# Designing a minibinder against a Rhodobacterales aldolase

A protein surface that mixes charged and aromatic side chains poses two problems at once. A binder must cover the rings to shield them from water, yet supply a partner for every polar group it buries along the way. The site considered here, on 2,4-dihydroxyhept-2-ene-1,7-dioic acid aldolase from Rhodobacterales, was such a surface, largely helical and rich in arginine and lysine. Every structure and binding outcome described below was predicted by computation, not measured.

Target sequence: MTMTQTGTFRTPNASRYLQQLCKHFEHKIAVDYDDRKGKAALPSGEATLAASDEALTVTVSAEDDPGLERARFIVDDHLKRFAFREDCQGMDWRAD

Starting binder, 67 residues: PTEEEWDEFMEELAASEEAMEAMAEFLEKNGIPLGGIHPNSGEFMKFVYNNRDKISIDEFREFYKNR

Modelled complex:
């Protein structure tokens, strides 16, 4: 049973971060992306990324709650590193 | 280094966990203690950036090469 969860980070730099995340991940896993959309085959399941002029949106997937937790951590950990100038503390993950 | 050169270096550093850990070792060796900051964190990235006046990119790259 596949579970999903969506996180948002409001930023004018969403496309930059989407591309940084995807470029980093493609060294290790299958990734397909452009400046506005991305898909990455994380260990827990597929993640999709979308960049608008106002926000970066990421949807992660997994087969259980621990898998979702790991997927959220991977995204948050990397985003906090790339968005250090904005003091990013991770995404705002919705309770879905 | 120029602000642009530092921005490029910081992006390279953020993309490599090994490079971040090497930078942590380099800083400690050069008398800049981390004070509990974890090397693979956004806090670490900001710490490096805030101490950029004390860091030689060329010296770090030589350190990393010989590590």
């Amino acid at each position: 049973m596949t579970m999903t969860q969506t996180g948002t980070f409001r930023t004018p730099n969403a496309s930059r971060y989407l591309q940084q995340l995807c470029k980093h991940f493609e060294h290790k896993i299958a990734v397909d992306y452009d400046d506005r959309k991305g898909k990455a085959a994380l260990p827990s399941g597929e993640a999709t990324l979308a960049a608008s002029d106002e926000a970066l949106t990421v949807t992660v997937s997994a087969e259980d709650d621990p898998g979702l937790e790991r997927a959220r951590f991977i995204v948050d950990d990397h985003l906090k590193r790339f968005a250090f100038r904005e003091d990013c503390q991770g995404m705002d993950w919705r309770a879905d | 280094p120029t602000e642009e050169e530092w921005d490029e270096f910081m992006e390279e550093l953020a993309a490599s966990e090994e490079a971040m850990e090497a930078m942590a070792e380099f800083l400690e060796k050069n008398g800049i203690p981390l004070g509990g900051i974890h090397p693979n964190s956004g806090e670490f990235m900001k710490f490096v950036y805030n101490n950029r006046d004390k860091i030689s990119i060329d010296e770090f790259r030589e350190f990393y090469k010989n590590r």

The binder's first helix faced target Arg16, His24, Arg81, Phe82, Phe84 and Arg85. Its second helix met Arg81, and its third met Arg81, Phe84 and Asp87. Each variant was made from, and compared with, the best design up to that point, called the parent.

## The first helix

The Ala15Gln variant's predicted affinity increased greatly. Binder Ala15 had offered only a backbone hydrogen bond to target His24. Glutamine kept it, added a hydrogen bond to the backbone of Gln20, and lay against Lys23, His24 and Phe82. Its length and neutral amide probably let it fill space while satisfying a polar group. This variant became the parent.

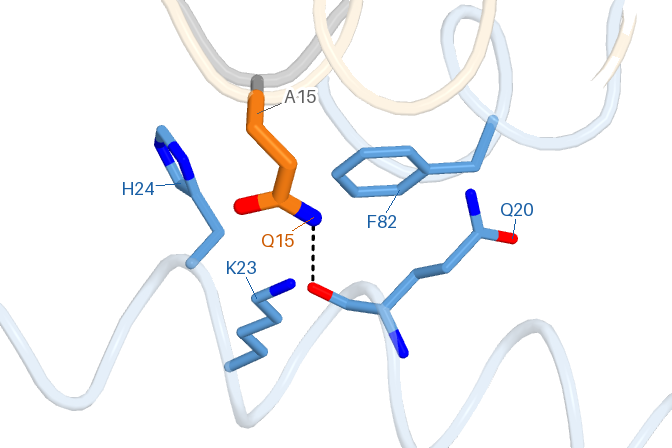
Ala15Gln beside target Gln20, Lys23, His24 and Phe82, with the old side chain in gray, the new in orange and target residues in blue. Only one of the repeated predictions is pictured each time, with dashes for its possible hydrogen bonds; a bond that most other predictions lack is treated as absent in the text.

With Glu11His, affinity was expected to fall sharply. Binder Glu11 had formed a salt bridge with target Arg16 and rested against Gln20. Histidine hydrogen-bonded to Gln20 but, being mostly uncharged, could not replace the bridge. Binder Asp7 picked up Arg16, apparently without making good the loss.

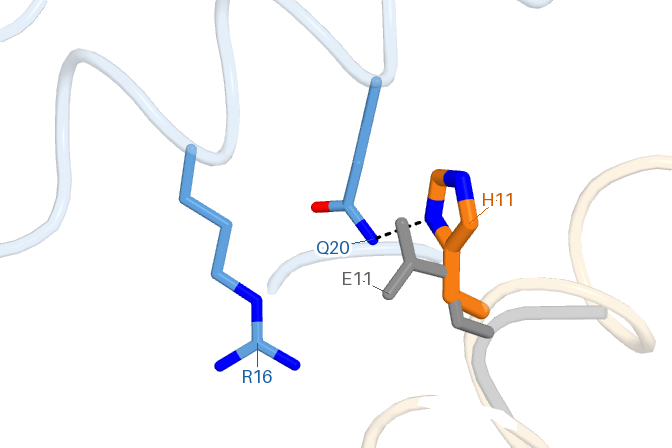
Glu11His with target Arg16 and Gln20.

## Around target Arg81, Phe84 and Asp87

Versus the parent, Met10Phe + Glu17Arg + Lys46His was predicted to bind far worse. Binder Phe10 covered target Phe84 as methionine had. Arg17, however, replaced a salt bridge to target Arg81 with two neighboring positive charges, and His46 exchanged the bridge to Asp87 for packing and a hydrogen bond to the Phe84 backbone. Either electrostatic loss could have contributed.

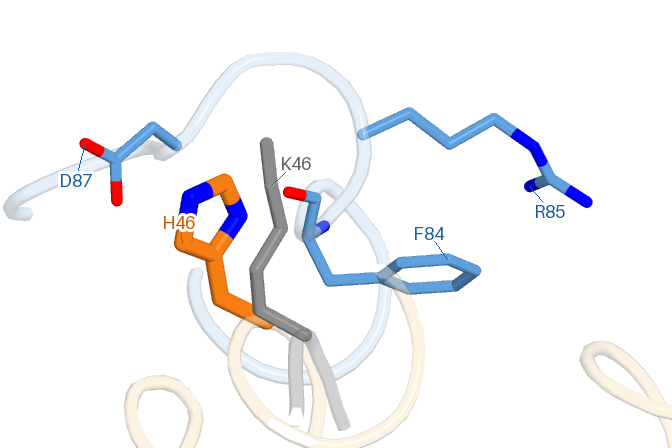
Lys46His with target Phe84, Arg85 and Asp87.

The binder bearing Ala14Leu underperformed the parent in the prediction. Alanine had sat against target Phe82, and leucine touched Arg81 as well. Binder Gln15 meanwhile lost its backbone hydrogen bond to His24 and its contact with Phe82, suggesting that the larger side chain crowded a useful neighbor.

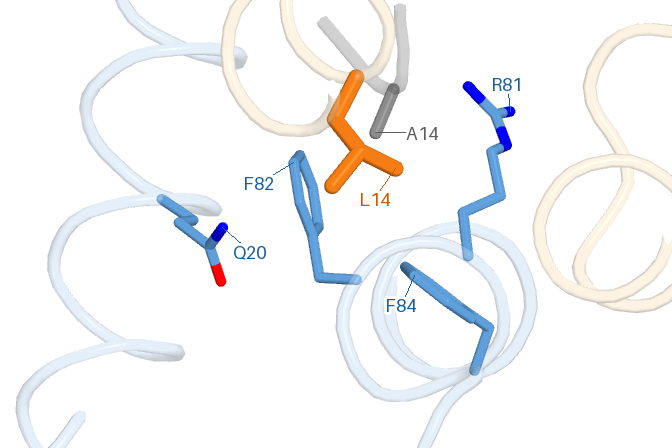
Ala14Leu with target Gln20, Arg81, Phe82 and Phe84.

The Lys46Arg variant's computed affinity decreased. Lysine had laid its aliphatic stem on target Phe84 and paired its amine with Asp87. Arginine merely rested against Asp87, and the bridge from binder Glu11 to target Arg16 also disappeared. Conserving the charge evidently did not conserve the geometry.

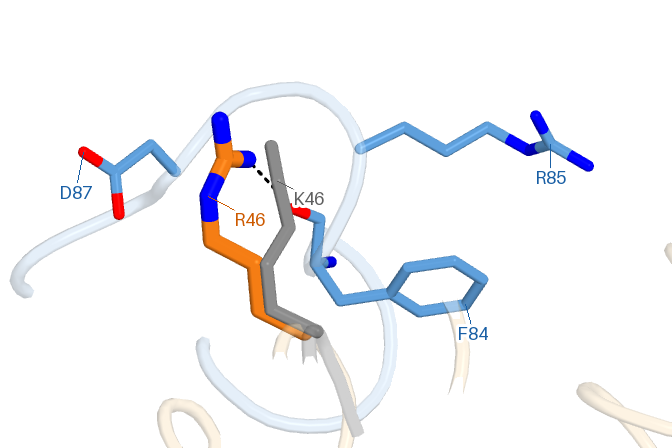
Lys46Arg with target Phe84, Arg85 and Asp87.

## From target Arg16 to Phe84

With Glu11Asp + Asn40Tyr + Tyr49Trp, affinity was expected to rise. The shorter Asp11 bridged both target Arg16 and Arg85 and hydrogen-bonded to Gln20, while binder Asp7 gained a bridge to Arg16. Tyr40, in a loop, retained asparagine's backbone hydrogen bond to target Arg81, and Trp49 took over tyrosine's contact with Phe84. The richer charge network was a plausible cause, but no change was tested alone. All three passed into the new parent.

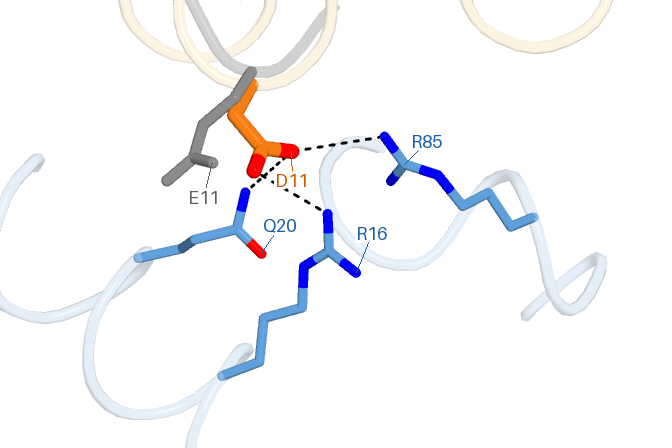
Glu11Asp with target Arg16, Gln20 and Arg85.

Compared with this parent, Gln15Asn + Met20Lys + Lys46Thr was predicted to bind far worse. No reliable placement on the target emerged, so new contacts could not be read. The changes shortened the amide at position 15, introduced a positive charge where methionine had lain against target Arg81, and removed the partner of Asp87. Their separate costs remained unknown.

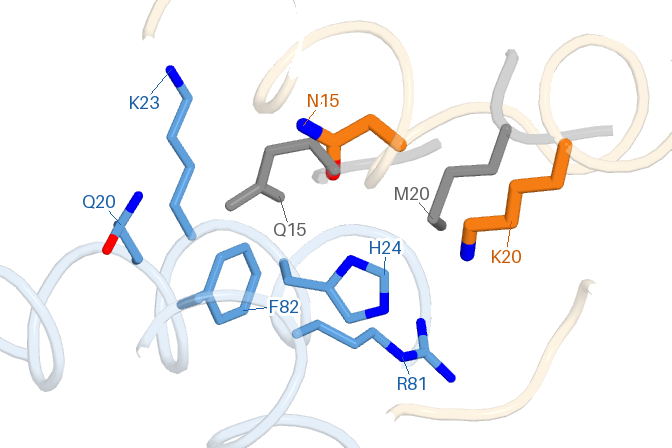
Gln15Asn and Met20Lys with target Gln20, Lys23, His24, Arg81 and Phe82.

The binder bearing Gln15Arg fell far short of the parent in the model. Glutamine's packing and its hydrogen bonds to target Gln20 and His24 vanished, leaving a positive charge close to target Lys23. Repulsion probably compounded the loss of fit.

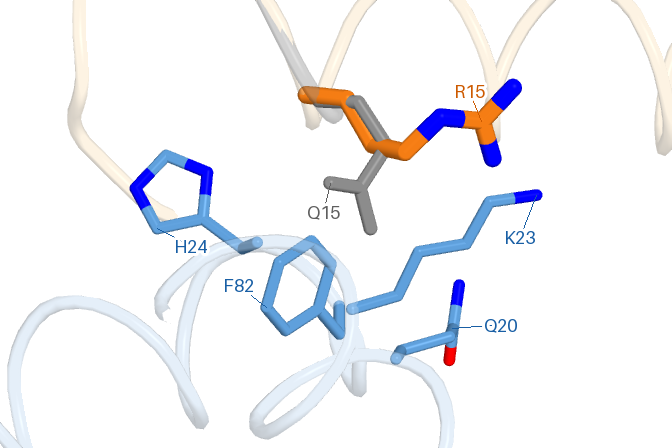
Gln15Arg with target Gln20, Lys23, His24 and Phe82.

The Gly42Leu variant's predicted affinity dropped steeply. In the third helix, binder Gly42 had only grazed target Lys80, Arg81 and Phe84, whereas leucine pressed against Lys80 and Phe84. The added contacts did not explain the result, although a branched hydrocarbon may have fitted badly or covered polar groups it could not satisfy.

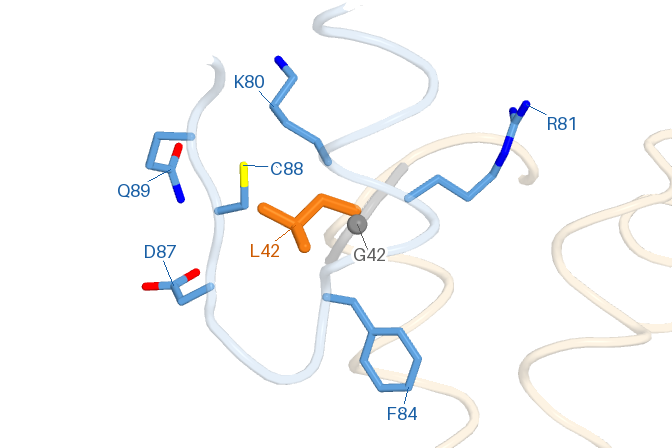
Gly42Leu with target Lys80, Arg81, Phe84, Asp87, Cys88 and Gln89.

## The target's arginines

With Asp11Lys + Ala14Ser + Gln15Phe, affinity was expected to fall greatly. Lys11 abandoned the salt bridges to target Arg16 and Arg85 and scarcely reached Arg16 or Gln20. Ser14 still touched Phe82. Phe15 kept glutamine's packing partners but none of its hydrogen bonds. The polar losses at positions 11 and 15 were both likely contributors.

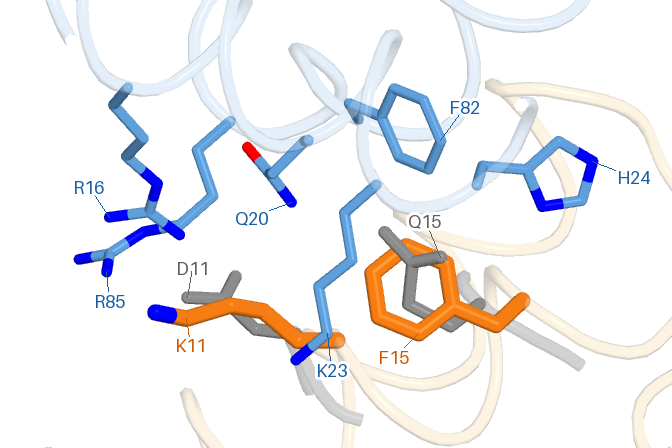
Gln15Phe and Asp11Lys with target Arg16, Gln20, Lys23, His24, Phe82 and Arg85.

Versus the parent, Glu17Ser was computed to bind worse. Glutamate had bridged from the binder's second helix to target Arg81, which the short, neutral serine only brushed. No other contact changed, pointing to the missing charge pair as the cause.

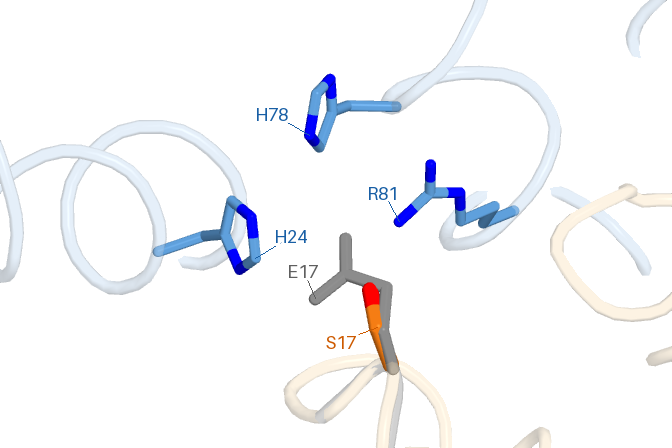
Glu17Ser with target His24, His78 and Arg81.

The binder bearing Asp7Glu + Glu17Leu + Lys46Asn was predicted to perform far below the parent. The model could not position it with confidence. In the parent, Asp7 had bridged target Arg16 and Arg85, Glu17 had bridged Arg81, and Lys46 had bridged Asp87. Lengthening the first and neutralizing the other two put all these pairs at risk, but blame could not be apportioned.

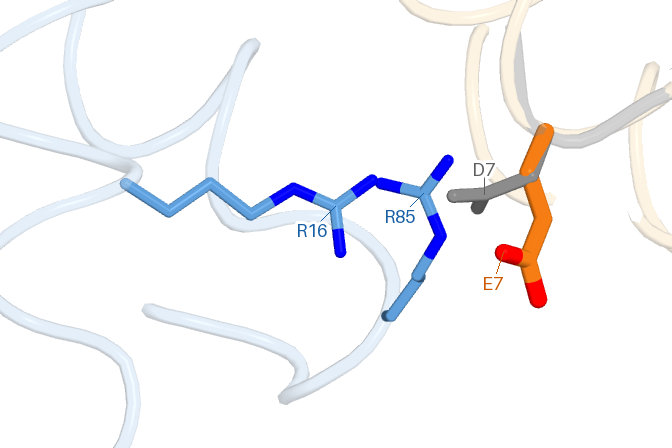
Asp7Glu, laid onto the parent's pose, with target Arg16 and Arg85.

## Target Lys80 through Gln89

The Gly42Gln variant's modelled affinity increased. Where glycine had made only glancing contact, glutamine lay against target Lys80, Phe84 and Asp87 and hydrogen-bonded to Gln89 and to the backbones of Lys80 and Cys88. The contrast with leucine suggested that this space rewarded filling when polar groups found partners. Binder Ala14 gained a backbone hydrogen bond to target Arg81, while Glu17 left Arg81 and paired with Lys28. This variant became the parent.

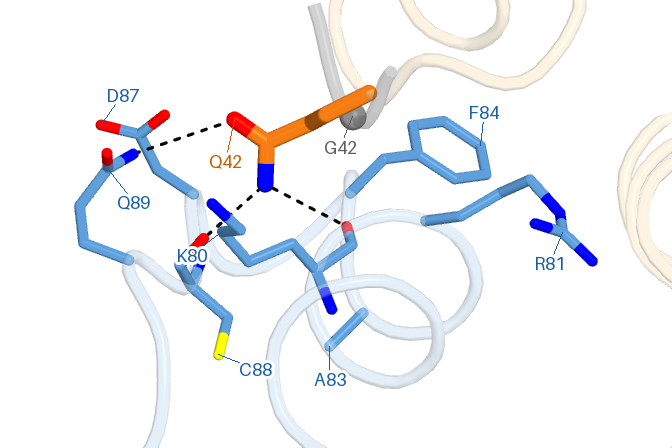
Gly42Gln with target Lys80, Arg81, Ala83, Phe84, Asp87, Cys88 and Gln89.

With Ala14Glu + Glu17Gln + Gln42Lys, affinity was expected to decrease sharply. No dependable complex was obtained. The changes put a larger, charged residue where alanine had nestled against target Arg81 and Phe82, neutralized the partner of Lys28, and replaced the hydrogen-bonding amide at position 42. Any of them might have mattered.

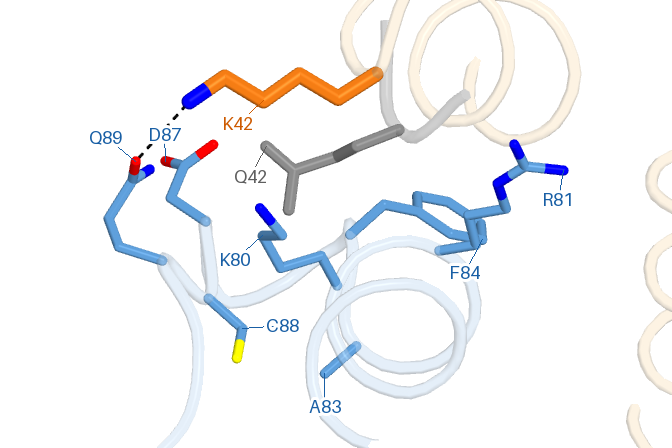
Gln42Lys with target Lys80, Arg81, Ala83, Phe84, Asp87, Cys88 and Gln89.

Against the parent, Lys46Tyr was predicted to bind far worse. Tyrosine still covered target Phe84 and hydrogen-bonded to its backbone and to Asp87, but the salt bridge was gone and the binder shifted. Binder Asp7 and Asp11 each lost an interaction with target Arg85, and Gln15 lost its hydrogen bond to Gln20. Accommodating the ring seemed to disturb the first helix.

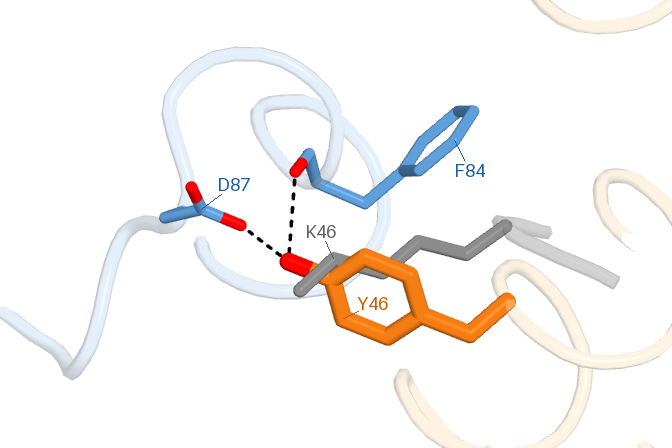
Lys46Tyr with target Phe84 and Asp87.

The binder bearing Ala14Gly performed about like the parent in the prediction. Glycine gave up the packing against target Arg81 and Phe82 but kept the backbone hydrogen bond to Arg81. Together with the leucine result, this suggested that smallness mattered more here than the methyl group. Alanine was retained.

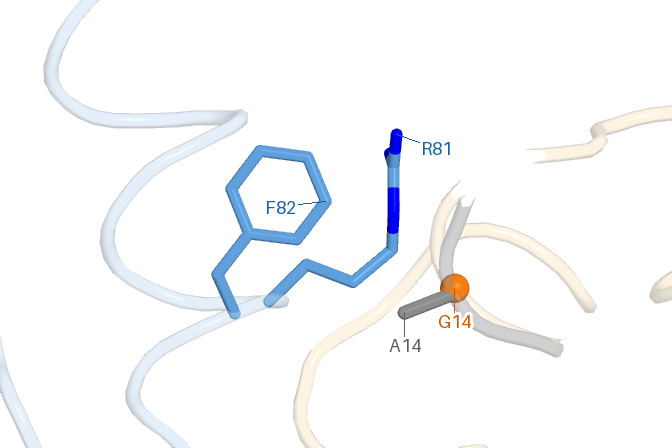
Ala14Gly with target Arg81 and Phe82.

The Gln42Arg variant's predicted affinity decreased. Arginine preserved the packing and the hydrogen bonds to target Cys88 and Gln89, and even added a salt bridge to Asp87. It lost the hydrogen bond to the Lys80 backbone, however. The new charge pair, with an aspartate already served by binder Lys46, was apparently poor compensation.

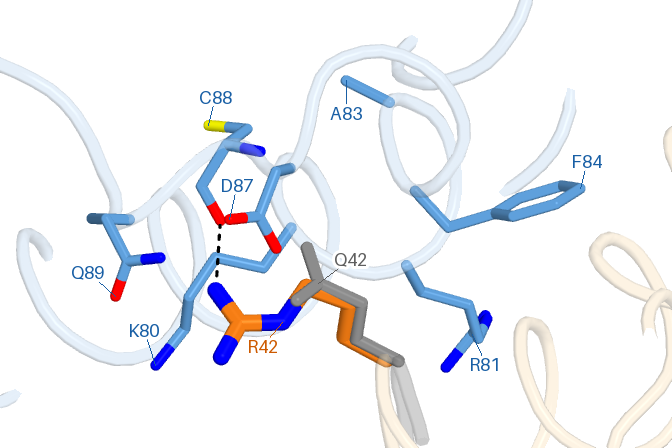
Gln42Arg with target Lys80, Arg81, Ala83, Phe84, Asp87, Cys88 and Gln89.

## What the site favored

The best design carried Glu11Asp + Ala15Gln + Asn40Tyr + Gly42Gln + Tyr49Trp. It was predicted to bind far better than the starting binder, with a confidently modelled interface.

Final binder: PTEEEWDEFMDELAQSEEAMEAMAEFLEKNGIPLGGIHPYSQEFMKFVWNNRDKISIDEFREFYKNR

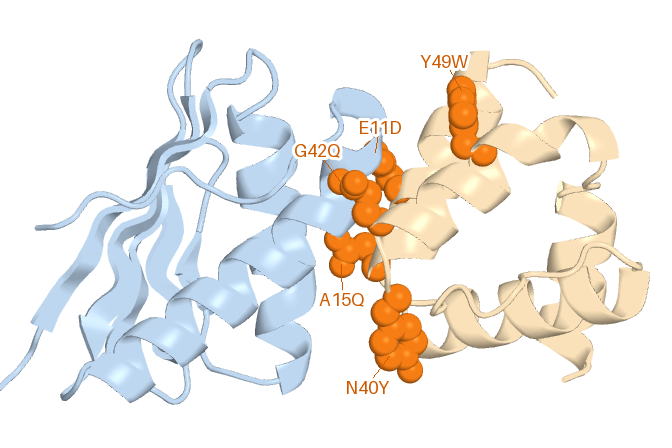
The final complex, with the target in pale blue, the binder in pale orange and side chains that differ from the start as orange spheres.

The predictions favored glutamine at binder positions 15 and 42, where a long, neutral side chain could both pack and hydrogen-bond to the target's backbone. They favored acids at positions 7 and 11, facing target Arg16 and Arg85, and at 17, within reach of Arg81 or Lys28. Lysine best suited position 46, spanning Phe84 and Asp87. Binder Met10, Met20, Met45 and Trp49 supplied nonpolar cover for target Phe84 and Arg81, although none was varied alone.

The predictions disfavored bulk at position 14, leucine or arginine at 42, replacement of Lys46, loss of the acid at 11 or 17, and positive charge beside the target's own, as with arginine at 15. Added contacts tended to help only when the surrounding hydrogen bonds and charge pairs remained satisfied.